# Side-chain replacements in a nanobody against Doc toxin

## The target surface

The binder covers a mostly helical surface of the Death on curing protein (Doc toxin) from Leptolyngbyaceae. Leucine, valine and aromatic side chains form a hydrophobic patch there, bordered by several aspartates and an arginine.

Target sequence: MFEVIWLPVALDDLDRQFDFLNEKNADAADRAVRAILNASASLSNAPERGLLIPNTDQRKLRVFFGKYGYMLYYRIENQQVFILRVHHGREQRL

Starting nanobody (VHH) sequence: QVQLQESGGGLVQAGSSLRLACAATGSVTGIGRAGWYRQAPGKQRGMVAIINRDGSTGYADSVKGRFTISRDNAKNTVYLQMNSLKPEDTATYYCHAFLQILVNGVVLHEPYWGQGTQVTVSS

In silico complex, binder last:
């Protein structure tokens, strides 16, 4: 099993996703954060299932939620998964 | 079992002060972003105050200058100091926090809501 480690910048990303939804619907914000955290936890098993980003050591995994969902960016090193960023599905960043 | 427990609510007269506390209990190793929210009967739950991971704060316009949120990281507790209370502040107050919890030697980051504490401000 792989240890899943959230980098500080990824935790900041998670906070931003919560804040955005919580302005509109606190229940939706709770569910979105839960979906993101559950998806990250799932990477402890079979972490290579995310799409490898070409010419990098990074992978991305879609989190299904609402219309657009979220994208987790991570890398695998040894027996560890480092969560690097969390983007909303309409946010197109590398 | 990890929980958030609110305390400090009650019935007070307008102009009084109250201090709410939200204590994290269980295998908690840290408290991150947290906030206080309130819901009056027939209303949607609304943000009252937030405190970010870096300690910066935000407030609803209706409470600015009267309410202060703070966090004691050593006690894993979030506070809401409520001064100059008005009847309009009457509501159930809920805390929400992202807690760092230790499970089988692994630190997890999990959101929690408290059960709520009633604040009633009369006349």
């Amino acid at each position: 099993m792989f240890e899943v480690i959230w980098l500080p910048v990824a935790l900041d990303d998670l906070d931003r996703q919560f804040d955005f939804l919580n302005e509109k619907n606190a229940d939706a914000a709770d569910r979105a954060v839960r979906a993101i955290l559950n998806a990250s936890a799932s990477l402890s098993n079979a972490p290579e299932r995310g799409l490898l980003i070409p010419n990098t050591d990074q992978r991305k995994l879609r989190v299904f939620f609402g219309k657009y969902g979220y994208m987790l960016y991570y890398r695998i090193e040894n027996q560890q998964v480092f969560i690097l960023r969390v983007h909303h599905g309409r946010e197109q960043r590398l | 079992q990890v929980q958030l427990q609110e305390s400090g609510g009650g019935l007070v007269q307008a102009g009084s002060s109250l201090r709410l506390a939200c204590a994290a209990t269980g295998s908690v190793t840290g408290i991150g972003r947290a906030g206080w929210y309130r819901q009056a009967p027939g209303k949607q739950r609304g943000m009252v105050a937030i405190i970010n991971r870096d300690g910066s704060t935000g407030y609803a316009d209706s409470v600015k200058g009267r309410f202060t949120i703070s966090r004691d990281n050593a006690k894993n507790t979030v506070y809401l100091q409520m001064n100059s209370l008005k009847p309009e502040d009457t509501a159930t107050y809920y805390c929400h926090a992202f807690l760092q919890i230790l499970v089988n030697g692994v630190v997890l980051h999990e959101p929690y809501w408290g059960q709520g504490t009633q604040v009633t401000v009369s006349s």

Residues are numbered sequentially along each chain, not by an antibody scheme. All structures and changes in binding described here are computed, not measured. Each trial makes one or more replacements in the template, the best binder design up to that point, and is compared with it.

## The salt bridges and the hydrophobic centre

In trial 1, tyrosine in place of Arg33 in CDR1 is predicted to bind far worse. The arginine lies against target Asp15 and forms a salt bridge with target Asp19, whereas the variant has no reliably modelled binding position. Both the lost charge and the rigid, bulky ring may contribute.

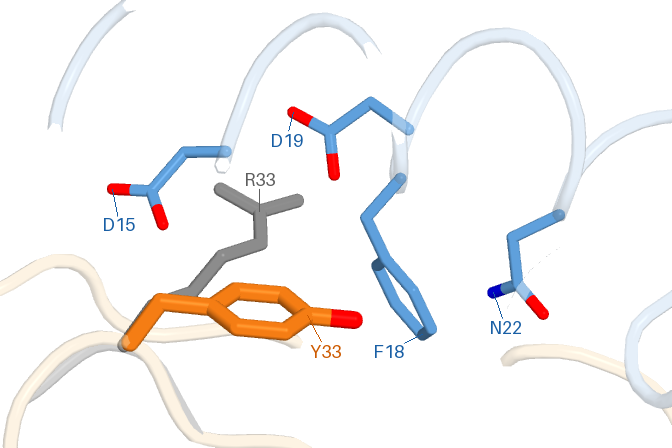
Tyrosine (orange) in place of Arg33 (gray), laid onto the template's pose, with target Asp15, Phe18, Asp19 and Asn22 in blue. Dashes in these pictures mark polar contacts in a single prediction; the description keeps to bonds found in a majority of the models.

In trial 2, aspartate in place of Glu110 in CDR3 scores about level with the template. Either acid forms a salt bridge with target Arg34, so the pairing appears to tolerate a shorter side chain. Glu110 stays.

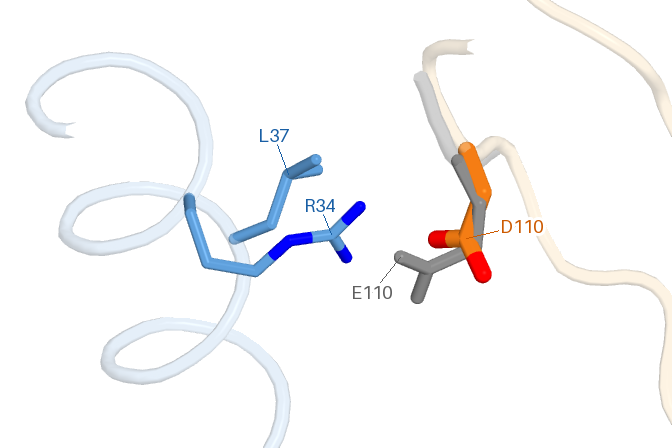
Aspartate in place of Glu110, beside target Arg34 and Leu37.

Trial 3 combines lysine in place of Arg53 in CDR2 with tryptophan in place of Phe98 in CDR3, and the calculation strongly disfavors the pair. In the template, Arg53 touches target Leu11 and pairs with Asp15, while Phe98 rests on target Leu14, Phe18 and Val33. The variant cannot be placed with confidence. Lysine keeps the charge but lacks arginine's broad hydrogen-bonding group, and tryptophan may crowd the patch; either could be responsible.

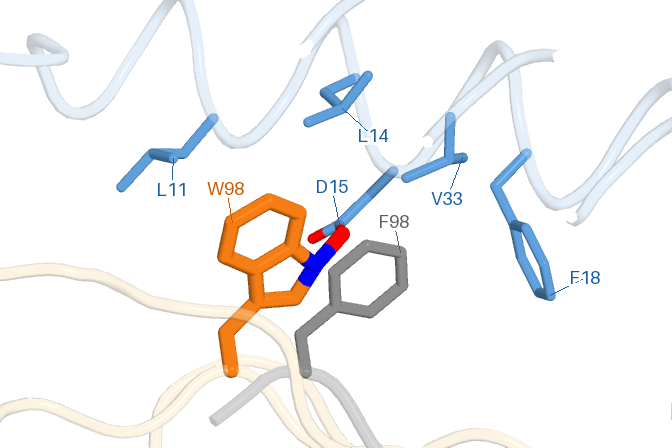
Tryptophan in place of Phe98, among target Leu11, Leu14, Phe18 and Val33.

With asparagine in place of Arg33 and leucine in place of Arg53, trial 4 scores far below the template. The arginines supply salt bridges to target Asp19 and Asp15, respectively, and no dependable complex emerges for the variant. Removing both positive charges opposite an acidic helix is a plausible cause, though the share of each replacement is unknown.

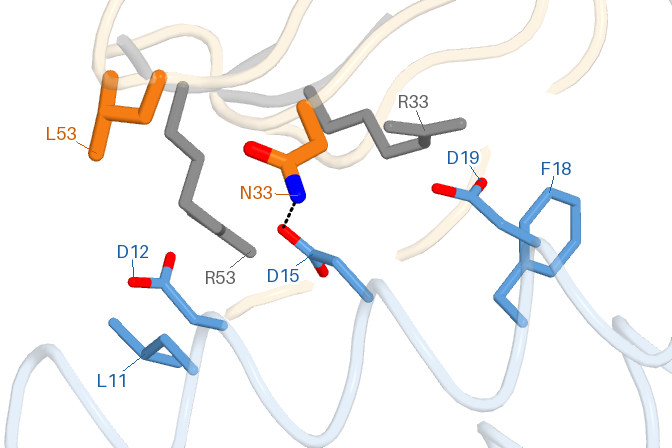
Asparagine in place of Arg33 and leucine in place of Arg53, near target Leu11, Asp15 and Asp19.

Trial 5 puts asparagine in place of Arg53 alone, and the modelled interaction gets weaker. The binder's placement becomes uncertain. A short, neutral amide probably cannot both reach along target Leu11 and stand in for the salt bridge to Asp15. The starting design remains the template.

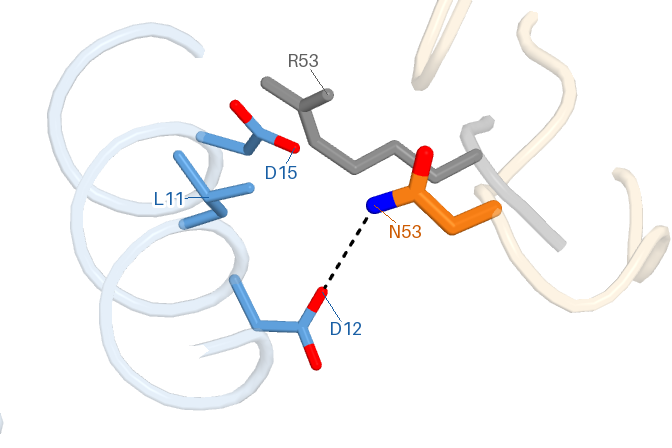
Asparagine in place of Arg53, with target Leu11, Asp12 and Asp15.

In trial 6, valine in place of Phe98 is predicted to bind better. Where the ring sat on target Leu14, Phe18 and Val33, valine only grazes target Val33 and Leu37, and the binder shifts. Binder Arg33 gains contact with target Phe18, and framework Tyr37 meets target Asn22 and Ala26, while the salt bridge from binder Glu110 to target Arg34 is lost. The smaller side chain may let the rest of the binder settle more favorably, outweighing the local loss of packing. Val98 enters the template.

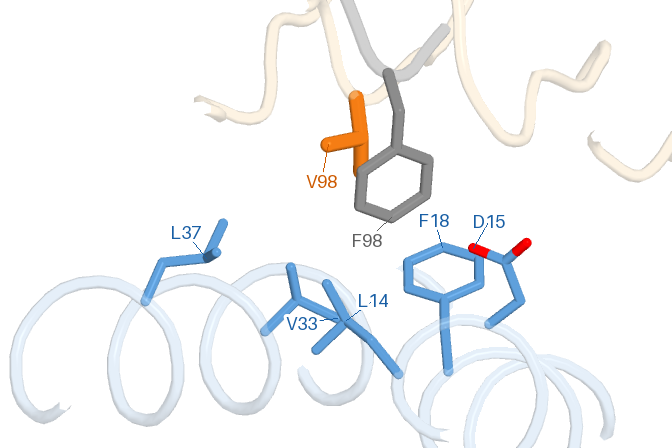
Valine in place of Phe98, facing target Leu14, Phe18, Val33 and Leu37.

## Contacts along the target helices

Isoleucine in place of Arg53, in trial 7, scores far below the new template. In the shifted arrangement, the arginine still lies along target Leu11 but now pairs with Asp12. The variant has no well-defined pose. Isoleucine could offer nonpolar contact to the leucine but nothing to the acid, which suggests that hydrophobicity alone is insufficient here.

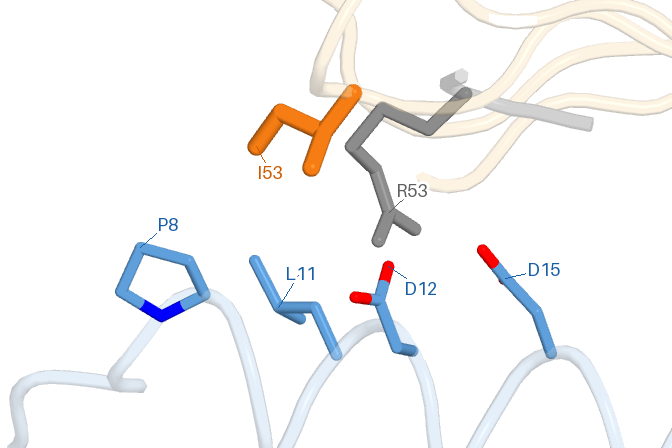
Isoleucine in place of Arg53, near target Pro8, Leu11, Asp12 and Asp15.

Trial 8 puts arginine in place of Pro111 in CDR3, and the modelled interaction gets much weaker. The proline nestles against target Val33, Arg34 and Leu37 and makes a backbone hydrogen bond to Arg34; the variant yields no trustworthy arrangement. The replacement probably loosens the loop while bringing a long, positive side chain next to nonpolar residues and another arginine.

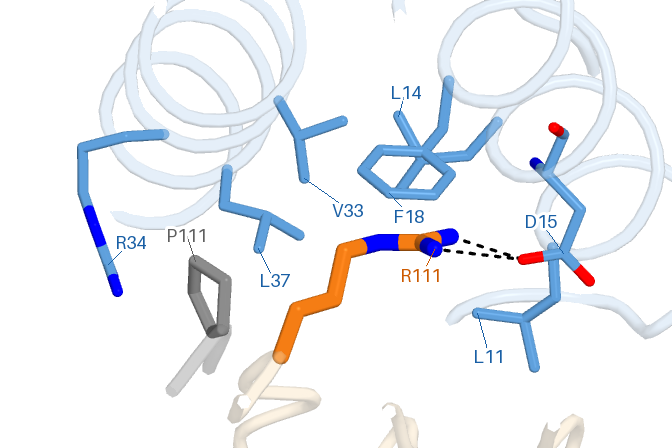
Arginine in place of Pro111, with target residues including Val33, Arg34 and Leu37.

In trial 9, aspartate in place of Arg33 is strongly disfavored by the calculation. Arg33 in this template leans on target Asp15 and Phe18, and the variant finds no convincing position. A short carboxylate is likely to cover the aromatic ring poorly and to be repelled by target Asp15 and Asp19.

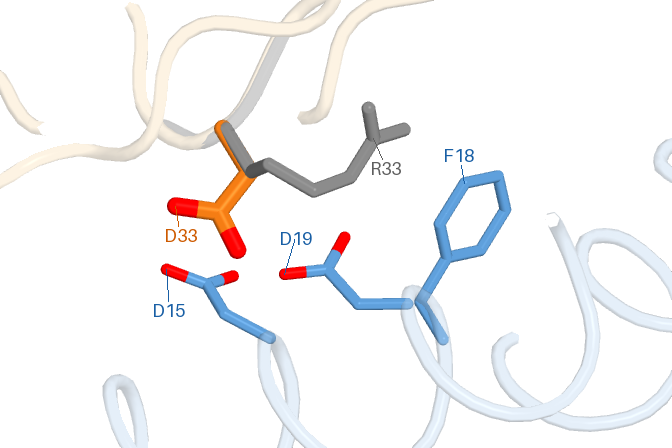
Aspartate in place of Arg33, laid onto the template's pose beside target Asp15, Phe18 and Asp19.

Trial 10, with aspartate in place of Arg53, is predicted to bind far worse. Arginine's contact with target Leu11 and salt bridge to Asp12 give way to an unresolved complex. Charge reversal presumably turns attraction into repulsion, in keeping with the poor results for neutral residues at this position.

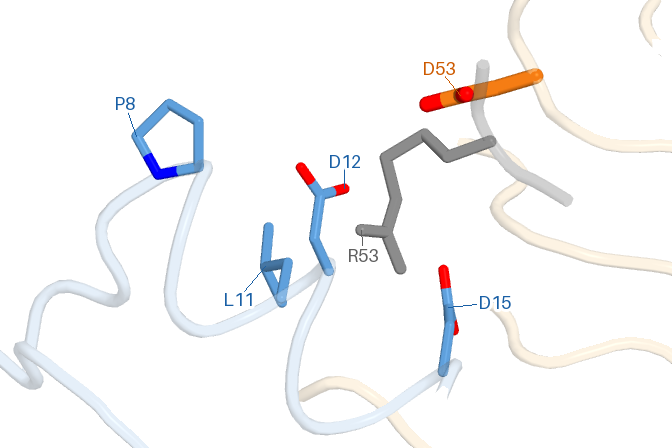
Aspartate in place of Arg53, opposite target Pro8, Leu11, Asp12 and Asp15.

## CDR3 and the edge of the hydrophobic patch

In trial 11, tryptophan in place of His109 in CDR3 is favored by the calculation. Histidine touches target Trp6 and Leu11; tryptophan keeps those contacts and extends to target Leu37. Binder Arg53 also gains a hydrogen bond to the backbone of target Pro8. The larger, less polar ring seems well suited to spanning this nonpolar area between strand and helices. Trp109 is carried forward.

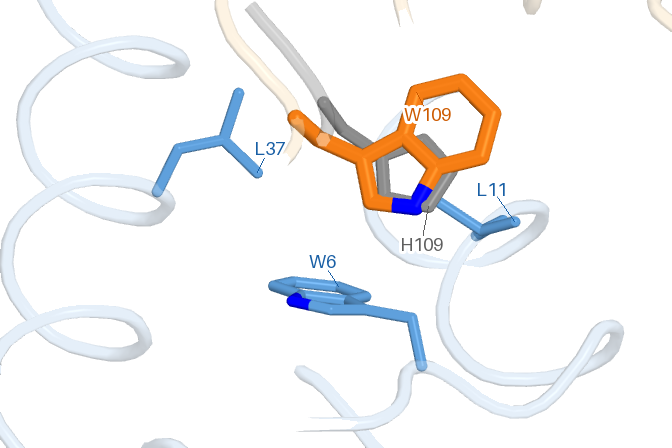
Tryptophan in place of His109, with target Trp6, Leu11 and Leu37.

Glycine in place of Asn104 in CDR3 leaves predicted binding essentially unchanged in trial 12. Neither residue contacts the target consistently. A contact appears between binder Met47 and target Asn22 without an evident benefit, and the template keeps Asn104.

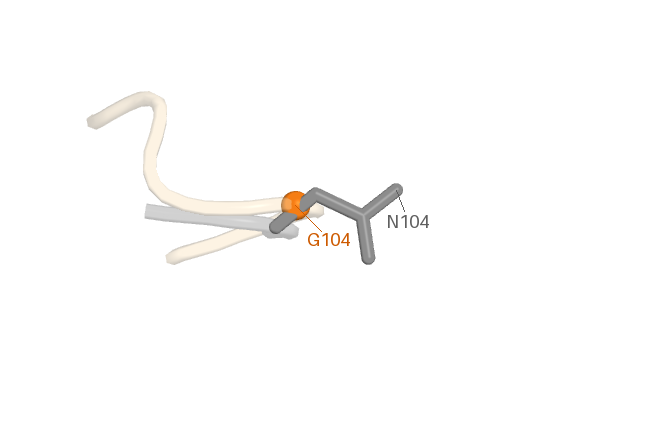
Glycine in place of Asn104, with no target residue close enough to be drawn.

Trial 13 puts serine in place of Trp109 and scores far below the template. The tryptophan spans target Trp6, Leu11 and Leu37, whereas the serine variant cannot be positioned reliably. A small hydroxyl side chain would probably leave this hydrophobic surface uncovered.

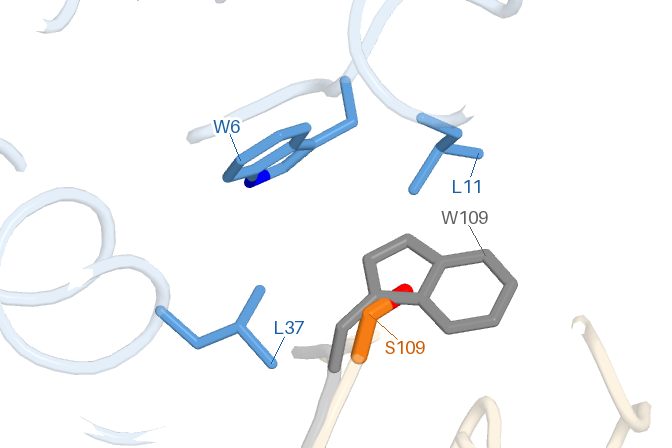
Serine in place of Trp109, laid onto the template's pose near target Trp6, Leu11 and Leu37.

## CDR1 and CDR2 at the acidic helix

In trial 14, asparagine in place of Arg33, this time alone, makes the modelled interaction much weaker. In the current template, the arginine contacts target Asp15 and again forms a salt bridge with Asp19. The variant's binding mode is uncertain. Asparagine offers neither a positive charge nor much hydrocarbon surface, and either shortfall could matter.

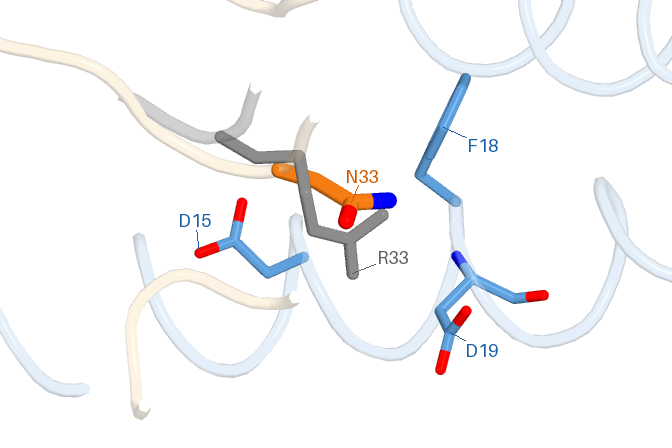
Asparagine in place of Arg33, next to target Asp15, Phe18 and Asp19.

Trial 15 combines leucine in place of Arg33 with lysine in place of Gln100 in CDR3, and the design is predicted to bind better. Leucine gives up the salt bridge to target Asp19 but lies against both Asp15 and Phe18. Binder Asn52 now touches target Asp15 and hydrogen-bonds to Asp19. In the framework, Met47 gains contact with target Asn22, while Trp113 loses contact with target Ala26.

Position 33 may therefore manage without a charge if it supplies aliphatic packing and a neighbor engages the acid. Neither glutamine nor lysine at position 100 has a steady target contact, but lysine restores the net charge lost with the arginine and could help at a distance. The trial does not separate the two replacements, and both enter the template.

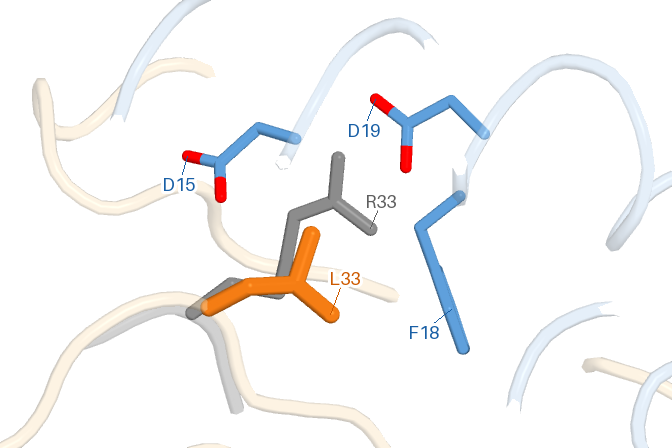
Leucine in place of Arg33, next to target Asp15, Phe18 and Asp19.

With phenylalanine in place of Ile50 and aspartate in place of Asn52, both in CDR2, trial 16 is heavily disfavored by the calculation. Ile50 only brushes target Asp19 and Asn22, while Asn52 contacts target Asp15 and hydrogen-bonds to Asp19. No credible pose is obtained for the variant. Aspartate would exchange a hydrogen-bond donor for a negative charge beside these acids, and phenylalanine may be too bulky, but their effects cannot be told apart.

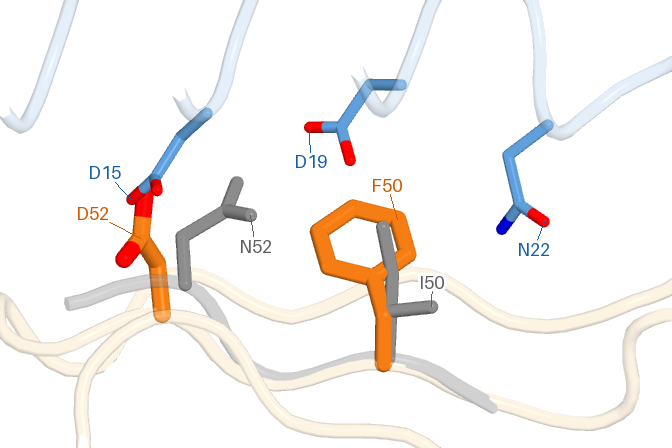
Phenylalanine in place of Ile50 and aspartate in place of Asn52, laid onto the template's pose by target Asp15, Asp19 and Asn22.

## CDR3 across the hydrophobic patch

In trial 17, histidine in place of Trp109 is predicted to bind far worse. Tryptophan covers target Trp6, Leu11 and Leu37, and restoring the starting residue leaves the complex poorly defined. This supports a preference for a large nonpolar ring. Earlier templates did hold a pose with histidine, and the contacts do not explain why this one is more sensitive.

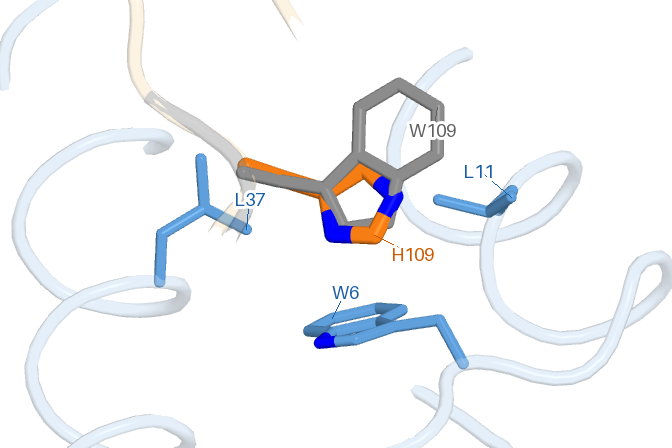
Histidine in place of Trp109, laid onto the template's pose with target Trp6, Leu11 and Leu37.

Trial 18 puts isoleucine in place of Val98, and the modelled interaction gets stronger. Valine's glancing contacts with target Val33 and Leu37 give way to firmer packing against Val33. The extra carbon probably fills a small gap without bringing back the bulk of phenylalanine. Ile98 is kept.

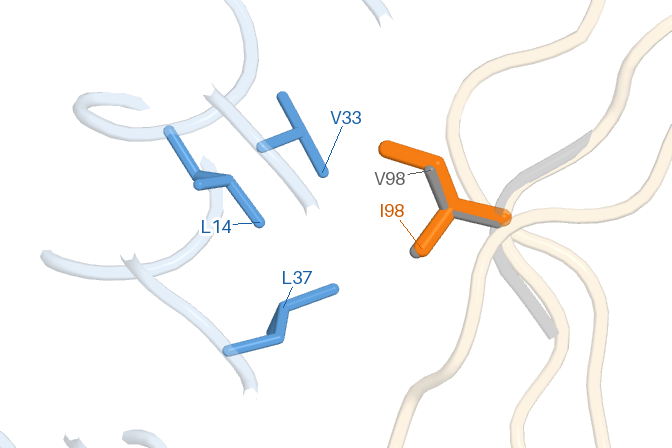
Isoleucine in place of Val98, facing target Leu14, Val33 and Leu37.

## The whole interface

The design from trial 18 is the best overall and is predicted to bind far better than the starting nanobody. It carries leucine in place of Arg33, isoleucine in place of Phe98, lysine in place of Gln100 and tryptophan in place of His109, and its interface is modelled with confidence.

Final sequence: QVQLQESGGGLVQAGSSLRLACAATGSVTGIGLAGWYRQAPGKQRGMVAIINRDGSTGYADSVKGRFTISRDNAKNTVYLQMNSLKPEDTATYYCHAILKILVNGVVLWEPYWGQGTQVTVSS

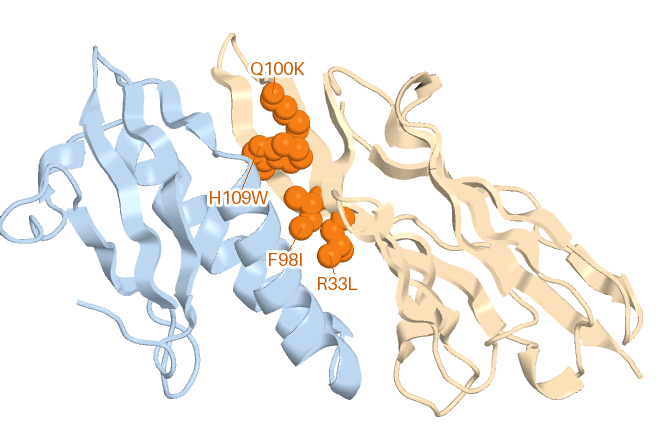
The whole final complex, with the target in pale blue, the binder in pale orange and the side chains that differ from the start as orange spheres.

Over the hydrophobic patch, the predictions favor nonpolar side chains sized to their sites. Binder position 109 does best with tryptophan across target Trp6, Leu11 and Leu37, whereas position 98 does best with a medium, branched isoleucine against target Val33. They also favor keeping Pro111 beside target Arg34.

Along the acidic helix, the predictions favor arginine at binder position 53, which engages target Pro8, Leu11, Asp12 and Asp15. Position 33 suits a side chain with substantial aliphatic surface: arginine, or leucine when accompanied by Lys100. Binder Asn52 supplies a hydrogen bond to target Asp19. Binder Tyr37, Arg45 and His96 add polar contacts to target Asn22, Asp27 and Asp30, respectively, although no trial tests them.

The calculation disfavors new acidic side chains facing the target's aspartates, tyrosine or asparagine at binder position 33, neutral replacements at 53, aromatic bulk at 98, smaller polar residues at 109 and arginine at 111.